# Side-chain swaps in a nanobody designed against a Thermus DUF6848 protein

The target is a DUF6848 domain-containing protein from Thermus, possibly a single domain of it: MEREKPFYTFTHGETTFAFRRPDITQVDRFTSRMARVPLSAALDFTRELALDQEAWARATAEKPGLALTAANGILEALGFQAG

The starting binder is a nanobody (VHH) of 125 residues: QVQLQESGGGLVQAGGSLRLSCTTSGFTRGFNYISWFRQAPGEEREFVGEIFVVVGRTRYADSVKGRFTISRDNAKNTFYLQMNSLKTEDTAVYYCARLSFDYNEYGLTARFDPWGQGTQVTVSS

In silico complex, binder last:
């Protein structure tokens, strides 16, 4: 069956996007690229985690900054916080 | 406004060790790096290493890899640059700087802001 339990969700406008829990390798790849190519890093990270990948690809094609919002939320849900 | 202040510079013999501190007045949430740079007289500022603050991941320039280590004291909002096996080529003014990201749904801007004032490290032979 298809329905996968989301680890993190957020709503933008009327749409709710849901994401899987990343593994340690996915987090490491994201954090290794963030300083130099932040938008690409966030896009790659969130696009491989999105439960509805086509909807997320369409949303981030128009509004790529949403990938940063989602990436930050995923890290906070893992228990990481700035500060 | 966030401020950064380096300390711990000084004179040390080659082969020795020194620990620099970068103290911040505070951070907000979001993506932040604390990065270390150095500048020798007559040269451009050179990347030394960085820590992705929220996750703690570090990265180093090849010239210092294996000799320098960045760490954080969470209780004090202080970041350290531990410098071991120092060489005369490590002589420079060392700076810490915050790399931060200002973003919205359409895009982002990344910038180093603020910079510390620098601390001198001199390695004698």

Residues are numbered sequentially along each chain, not by an antibody scheme. All structures and changes in binding described here are computed from predicted interfaces, and none is measured.

The site is mostly helical. Target residues D28 to L39, including T31, M34, A35 and P38, form one side, and target K63 to E76, including L66, L68 and N72, form the other. The target's strand residue H12 and its tail, F80 to G83, complete the surface. The nanobody's CDR1 loop reaches both sides, CDR2 lies against the first side and the tail, and CDR3 extends from target A35 to K63 and H12. Each candidate is compared with the baseline, the best design up to that point.

## F52->R

The first candidate, F52->R in CDR2, comes out far behind the starting design in the prediction. The phenylalanine rests against target T31 and M34, whereas the arginine variant cannot be placed reliably. Its contacts are therefore unknown, but a charged group is probably costly on this largely nonpolar patch.

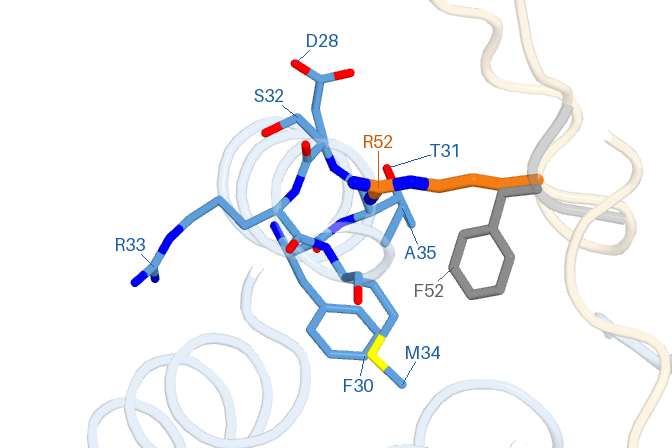
F52->R is laid onto the earlier design's pose, with the old side chain gray, the new one orange and target residues, including T31 and M34, blue. These views use one predicted model apiece and draw its polar contacts as dashes; some don't hold up in repeat predictions, and the text doesn't count them.

## E105->D

Shortening a CDR3 acid with E105->D leaves the prediction about level. Glutamate forms a salt bridge with target K63 and a backbone hydrogen bond with G65. Aspartate gives up the bridge but adds hydrogen bonds to target H12 and the backbone of L66, while binder R29 loses its salt bridge with target E76. Gains and losses may cancel, and the baseline keeps E105.

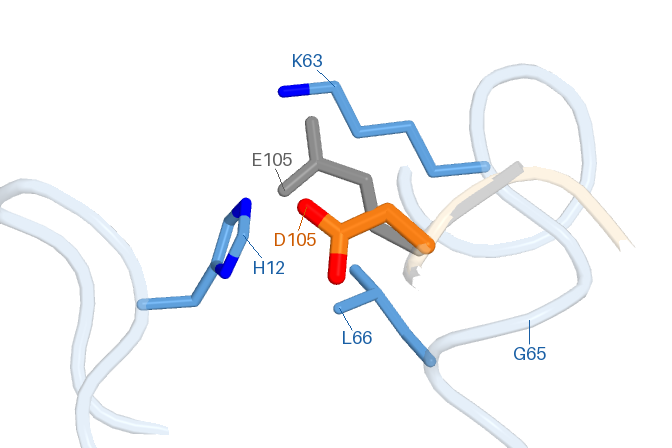
E105->D is shown with target H12, K63, G65 and L66.

## F31->I

With F31->I in CDR1, the candidate falls far behind in the prediction. The original ring spans both sides of the site, touching target F30, M34, L68, A71 and N72. No dependable pose emerges for isoleucine. Since it too is hydrophobic, the likely difficulty is shape.

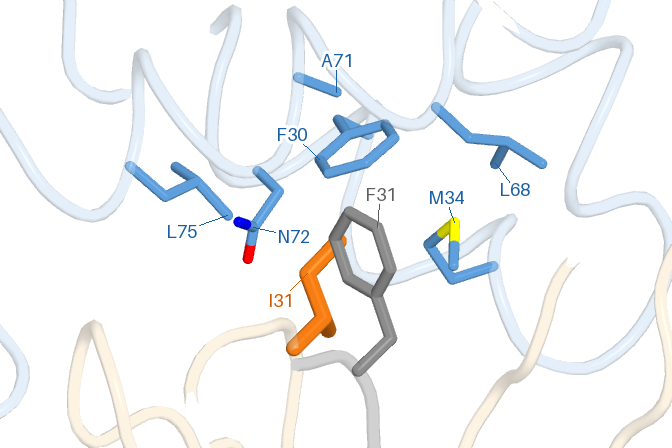
F31->I appears among target F30, M34, L68, A71 and N72.

## F31->L

At the same position, F31->L comes out about even with the baseline. Leucine retains only target M34 and N72. Elsewhere, binder F52 and V55 gain target L75 and V27, respectively, and binder V54 loses target Q81. An aromatic ring thus seems dispensable here. Leucine, like phenylalanine, branches farther from the backbone than isoleucine, which may explain why the isomers fare so differently. F31 stays.

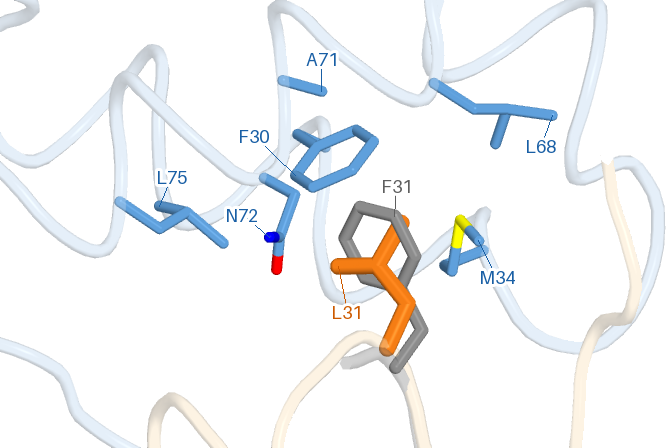
F31->L is drawn with target residues including M34, L68 and N72.

## Y33->F

Removing a CDR1 hydroxyl through Y33->F puts the candidate ahead in the prediction. Tyrosine hydrogen-bonds to the backbone of target T31 and A35 while its ring lies on M34 and A35. Phenylalanine keeps that packing without the bonds. Those bonds may not repay the cost of stripping water from the hydroxyl, particularly against a helix whose backbone is already largely bonded. F33 enters the baseline.

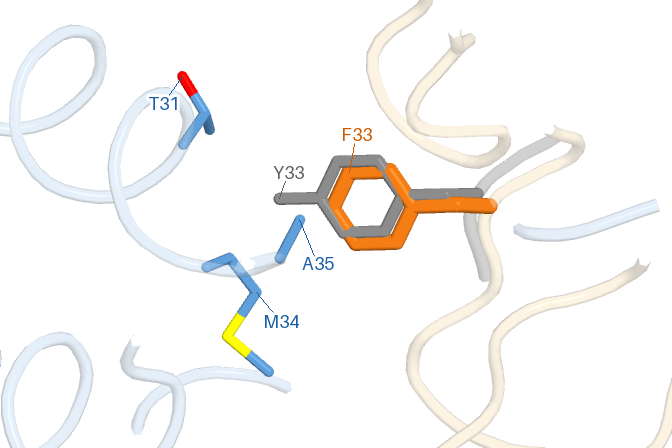
Y33->F is shown beside target T31, M34 and A35.

## N104->S

The CDR3 swap N104->S comes out behind the new baseline. Both asparagine and serine only graze target G65 and L66, so the direct contacts do not explain the result. Binder L99 loses its contact with target A35, which could reflect a shift in the loop. N104 is retained.

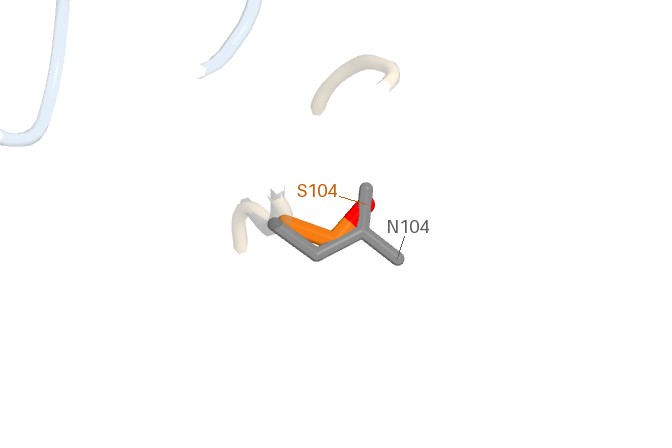
N104->S is shown with no target residue close enough to draw.

## Y103->H

The prediction places Y103->H, also in CDR3, behind the baseline. Tyrosine lies across target L68 and T69. Histidine still meets L68 but exchanges the packing on T69 for a hydrogen bond. The bond apparently does not compensate for a smaller, more polar ring, and the swap is set aside.

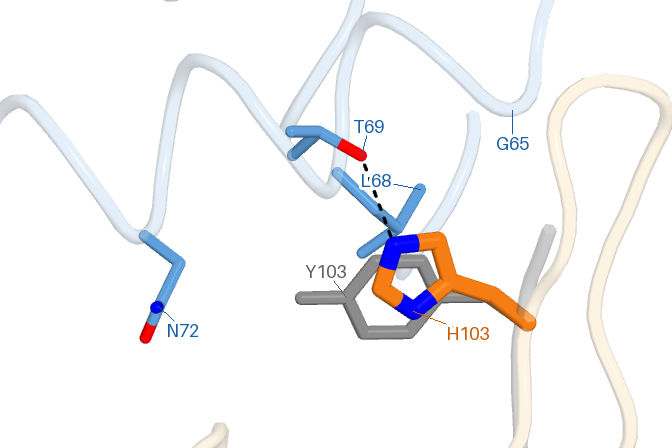
Y103->H appears with target G65, L68, T69 and N72.

## F52->V

The candidate carrying F52->V ends up far behind in the prediction. Where phenylalanine covers target T31 and M34, valine scarcely reaches T31, and binder V54 also loses target A82. Valine is nonpolar but seems too short to fill this space, so F52 remains.

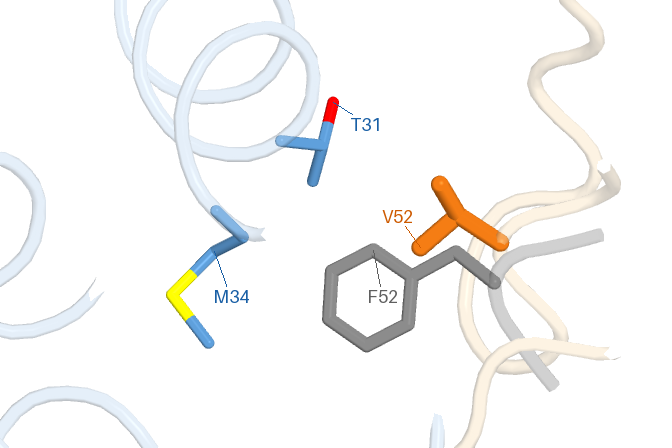
F52->V is drawn against target T31 and M34.

## L108->G

Deleting a CDR3 side chain with L108->G leaves the candidate far behind the baseline. Leucine sits on a hydrophobic patch formed by target P38, L39 and L68. Glycine makes no lasting contact, and the salt bridge from binder R29 to target E76 also disappears. Uncovering the patch probably accounts for the predicted loss, perhaps together with a looser loop. The swap is not kept.

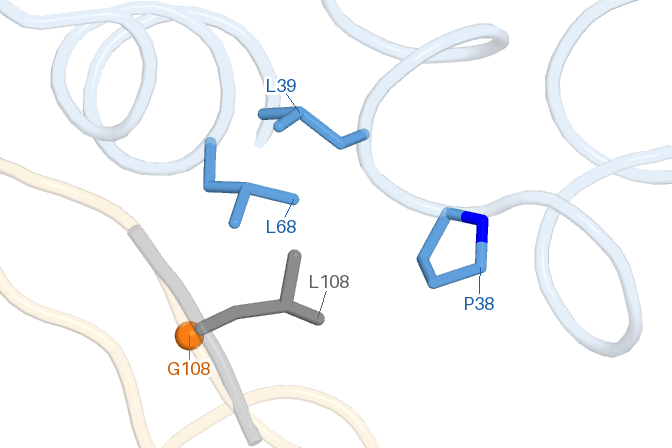
L108->G is shown with target P38, L39 and L68.

## F52->L

In the prediction, F52->L comes out behind. Leucine reaches target T31 and M34, as phenylalanine does, while binder F31 gains target L75 and binder L99 loses target A35. That reach may explain why the setback is milder than with valine, although leucine presumably covers the surface less fully than a flat ring. The baseline is unchanged.

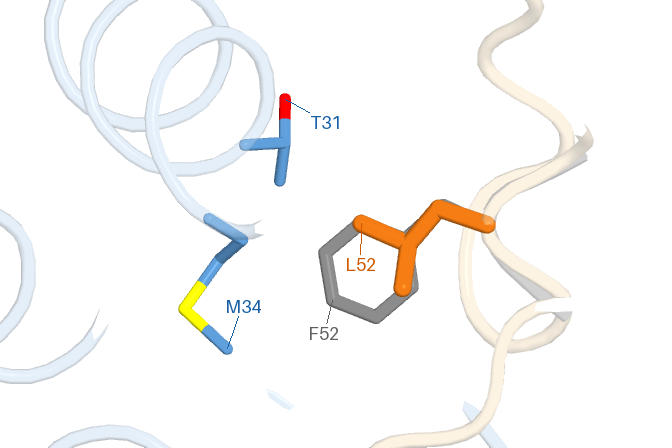
F52->L appears beside target T31 and M34.

## R57->H

The CDR2 swap R57->H finishes about level in the prediction. Arginine forms a salt bridge with target D28 and lies along T31 and S32, whereas histidine keeps only the packing. The bridge appears to add little, as is common for charge pairs exposed to water. R57 stays.

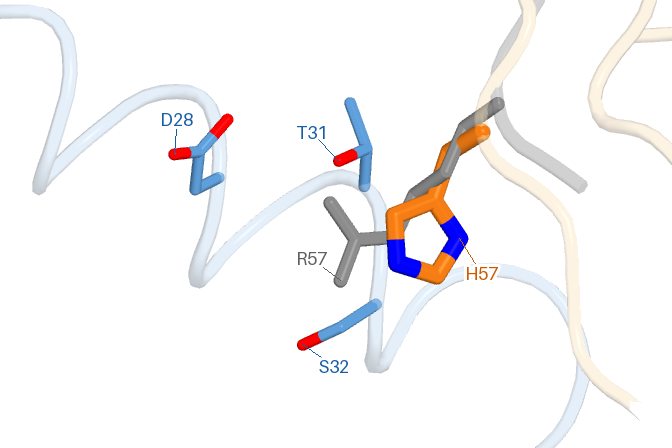
R57->H is drawn with target D28, T31 and S32.

## L108->V

Trimming the side chain with L108->V brings the candidate out ahead in the prediction. Valine touches target P38, L39 and L68 just as leucine does, so the contacts alone do not explain the gain. Taken with the glycine result, it suggests that this patch needs a nonpolar side chain and accommodates a compact one more easily. V108 joins F33 in the baseline.

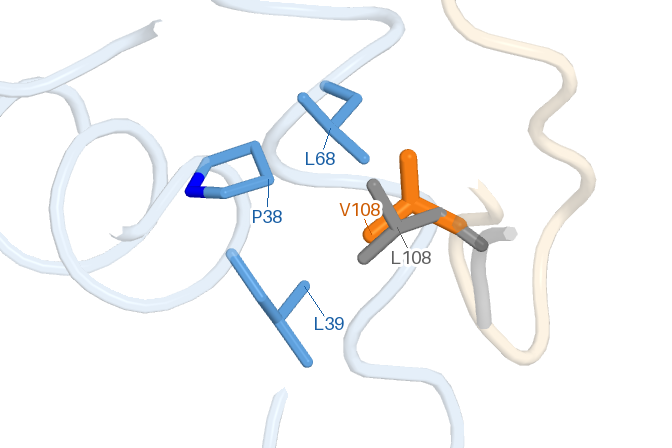
L108->V is shown against target P38, L39 and L68.

## F31->R

Against this baseline, F31->R comes out far behind. Arginine keeps target N72 but loses the ring's hydrophobic partners, target F30, M34, L68 and A71. A new hydrogen bond from binder Y103 to target N72 does not rescue it. The tolerated leucine retains target M34, suggesting that some nonpolar packing is needed here. F31 is kept.

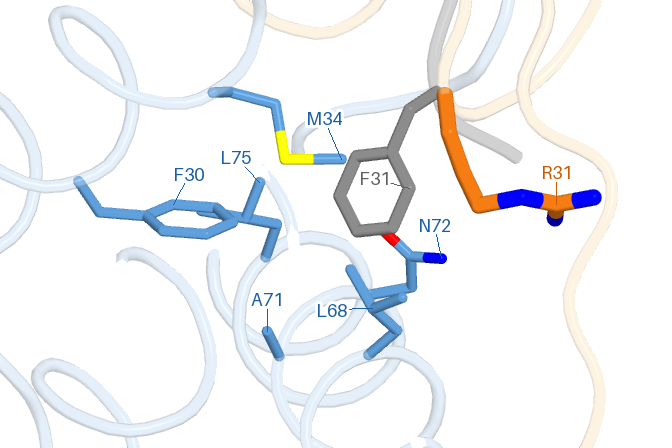
F31->R appears among target F30, M34, L68, A71 and N72.

## N104->D

Introducing a charge with N104->D leaves the prediction essentially where it was. Aspartate, like asparagine, only brushes target G65 and L66. These side chains share a shape that serine lacks, so geometry within the loop may matter more than charge. The baseline retains N104.

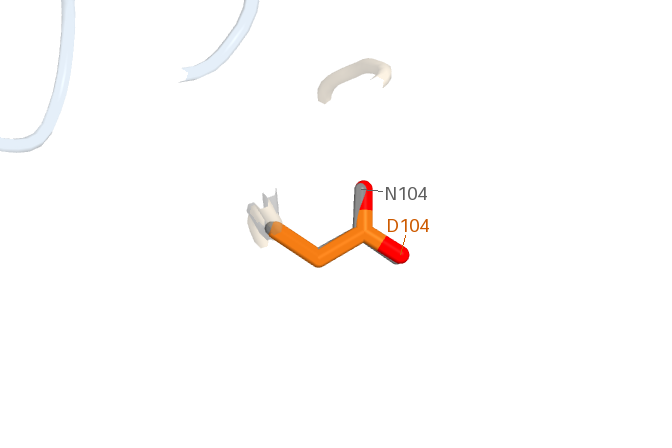
N104->D is shown without target residues, as none lies near enough.

## F52->L with V108 present

Repeated on the baseline that carries V108, F52->L again lands behind in the prediction. This time leucine holds target T31 but not M34. Binder V53 gains target A82, but binder F31 loses target L68 and binder V108 loses target P38 and L39. The ring at position 52, which is retained, may help seat the other loops as well as its own.

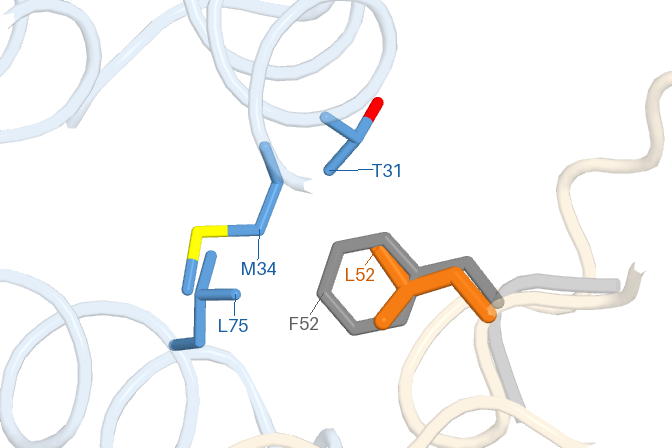
F52->L is drawn with target T31, M34 and L75.

## R57->Y

The candidate with R57->Y comes out roughly even with the baseline and is not carried forward. Tyrosine preserves the contacts with target T31 and S32 and forfeits the salt bridge to D28. As with histidine, losing the charge pair brings no evident predicted cost.

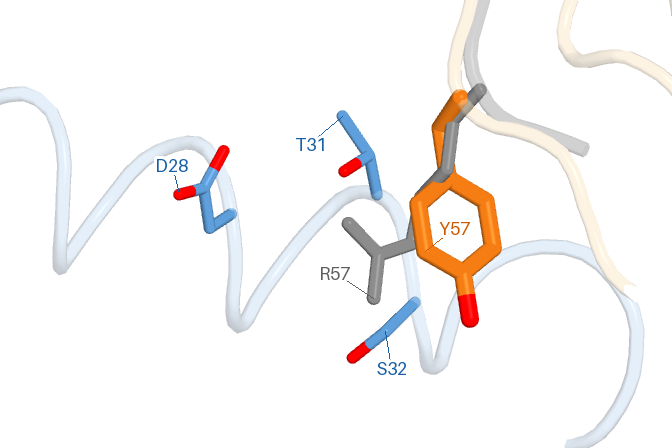
R57->Y appears beside target D28, T31 and S32.

## R57->T

A much shorter side chain, R57->T, is also about level in the prediction. Threonine loses target D28 and S32 but both touches and hydrogen-bonds to T31. Binder F52 gains target F30, and binder R59 gains target R36. Position 57 seems permissive, with contact to target T31 common to every residue tried. Arginine remains in the baseline.

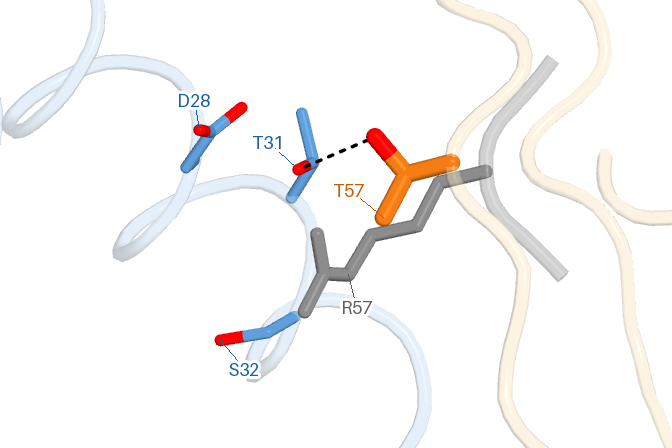
R57->T is shown with target D28, T31 and S32.

## F101->I

Replacing a CDR3 ring through F101->I moves the candidate ahead in the prediction. Both side chains rest on target M34 and P38, and the only contact change is that binder F31 loses target F30. This offers no direct explanation, although a smaller, branched side chain may fit the surface with less strain. I101 is carried forward.

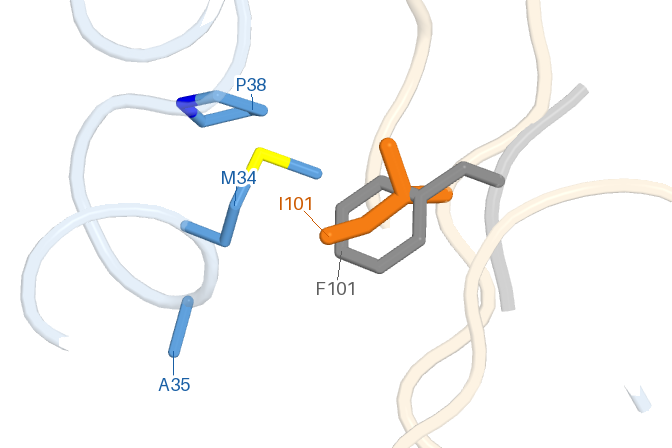
F101->I is drawn against target M34, A35 and P38.

## Y103->L

Replacing another CDR3 ring through Y103->L sends the candidate far behind in the prediction. Leucine keeps target L68 but touches G65 in place of T69. Binder L99 also loses target A35, and binder E105 loses its packing and hydrogen bond with target H12. Given the milder setback with histidine, a broad, flat ring may both cover this helix and position the loop. Y103 stays.

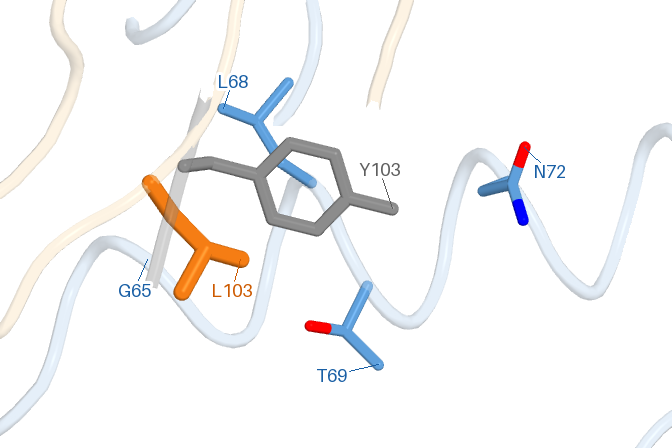
Y103->L appears with target G65, L68, T69 and N72.

## Y33->F/F101->I/L108->V

The best design of the series combines Y33->F/F101->I/L108->V. It comes out far ahead of the start in the prediction, and its interface is modelled with confidence.

Its sequence is: QVQLQESGGGLVQAGGSLRLSCTTSGFTRGFNFISWFRQAPGEEREFVGEIFVVVGRTRYADSVKGRFTISRDNAKNTFYLQMNSLKTEDTAVYYCARLSIDYNEYGVTARFDPWGQGTQVTVSS

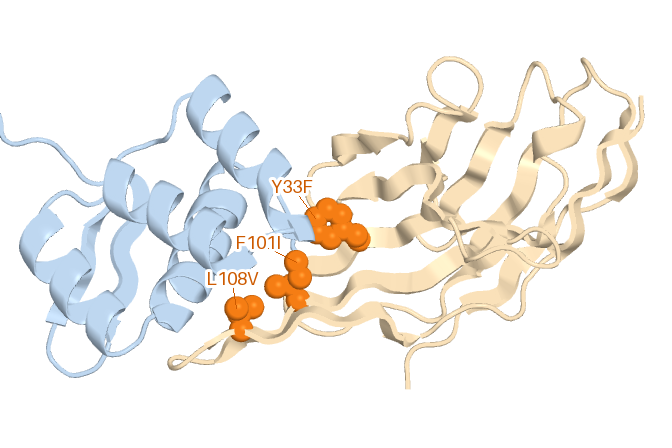
The whole final complex shows the target in pale blue and the binder in pale orange, with the side chains changed by Y33->F/F101->I/L108->V as orange spheres.

## What the predictions favor for this target

The predictions favor closely fitted nonpolar side chains around target M34, A35, P38, L39 and L68. Binder positions 31, 52, 103 and 108 appear to carry the interface, since a single swap at any of them can bring a large predicted loss. Among the residues tried, position 52 does best with phenylalanine and 103 with tyrosine, while 31 accepts phenylalanine or leucine. Phenylalanine is preferred to tyrosine at 33, and the compact I101 and V108 are preferred beside target P38.

Polar contacts allow more freedom. The salt bridges from binder positions 57 and 105 can each be given up with little predicted change, and 104 accepts asparagine or aspartate. The choices to avoid in the binder are arginine at 31 or 52, isoleucine at 31, smaller replacements for the rings at 52 and 103, serine at 104 and glycine at 108.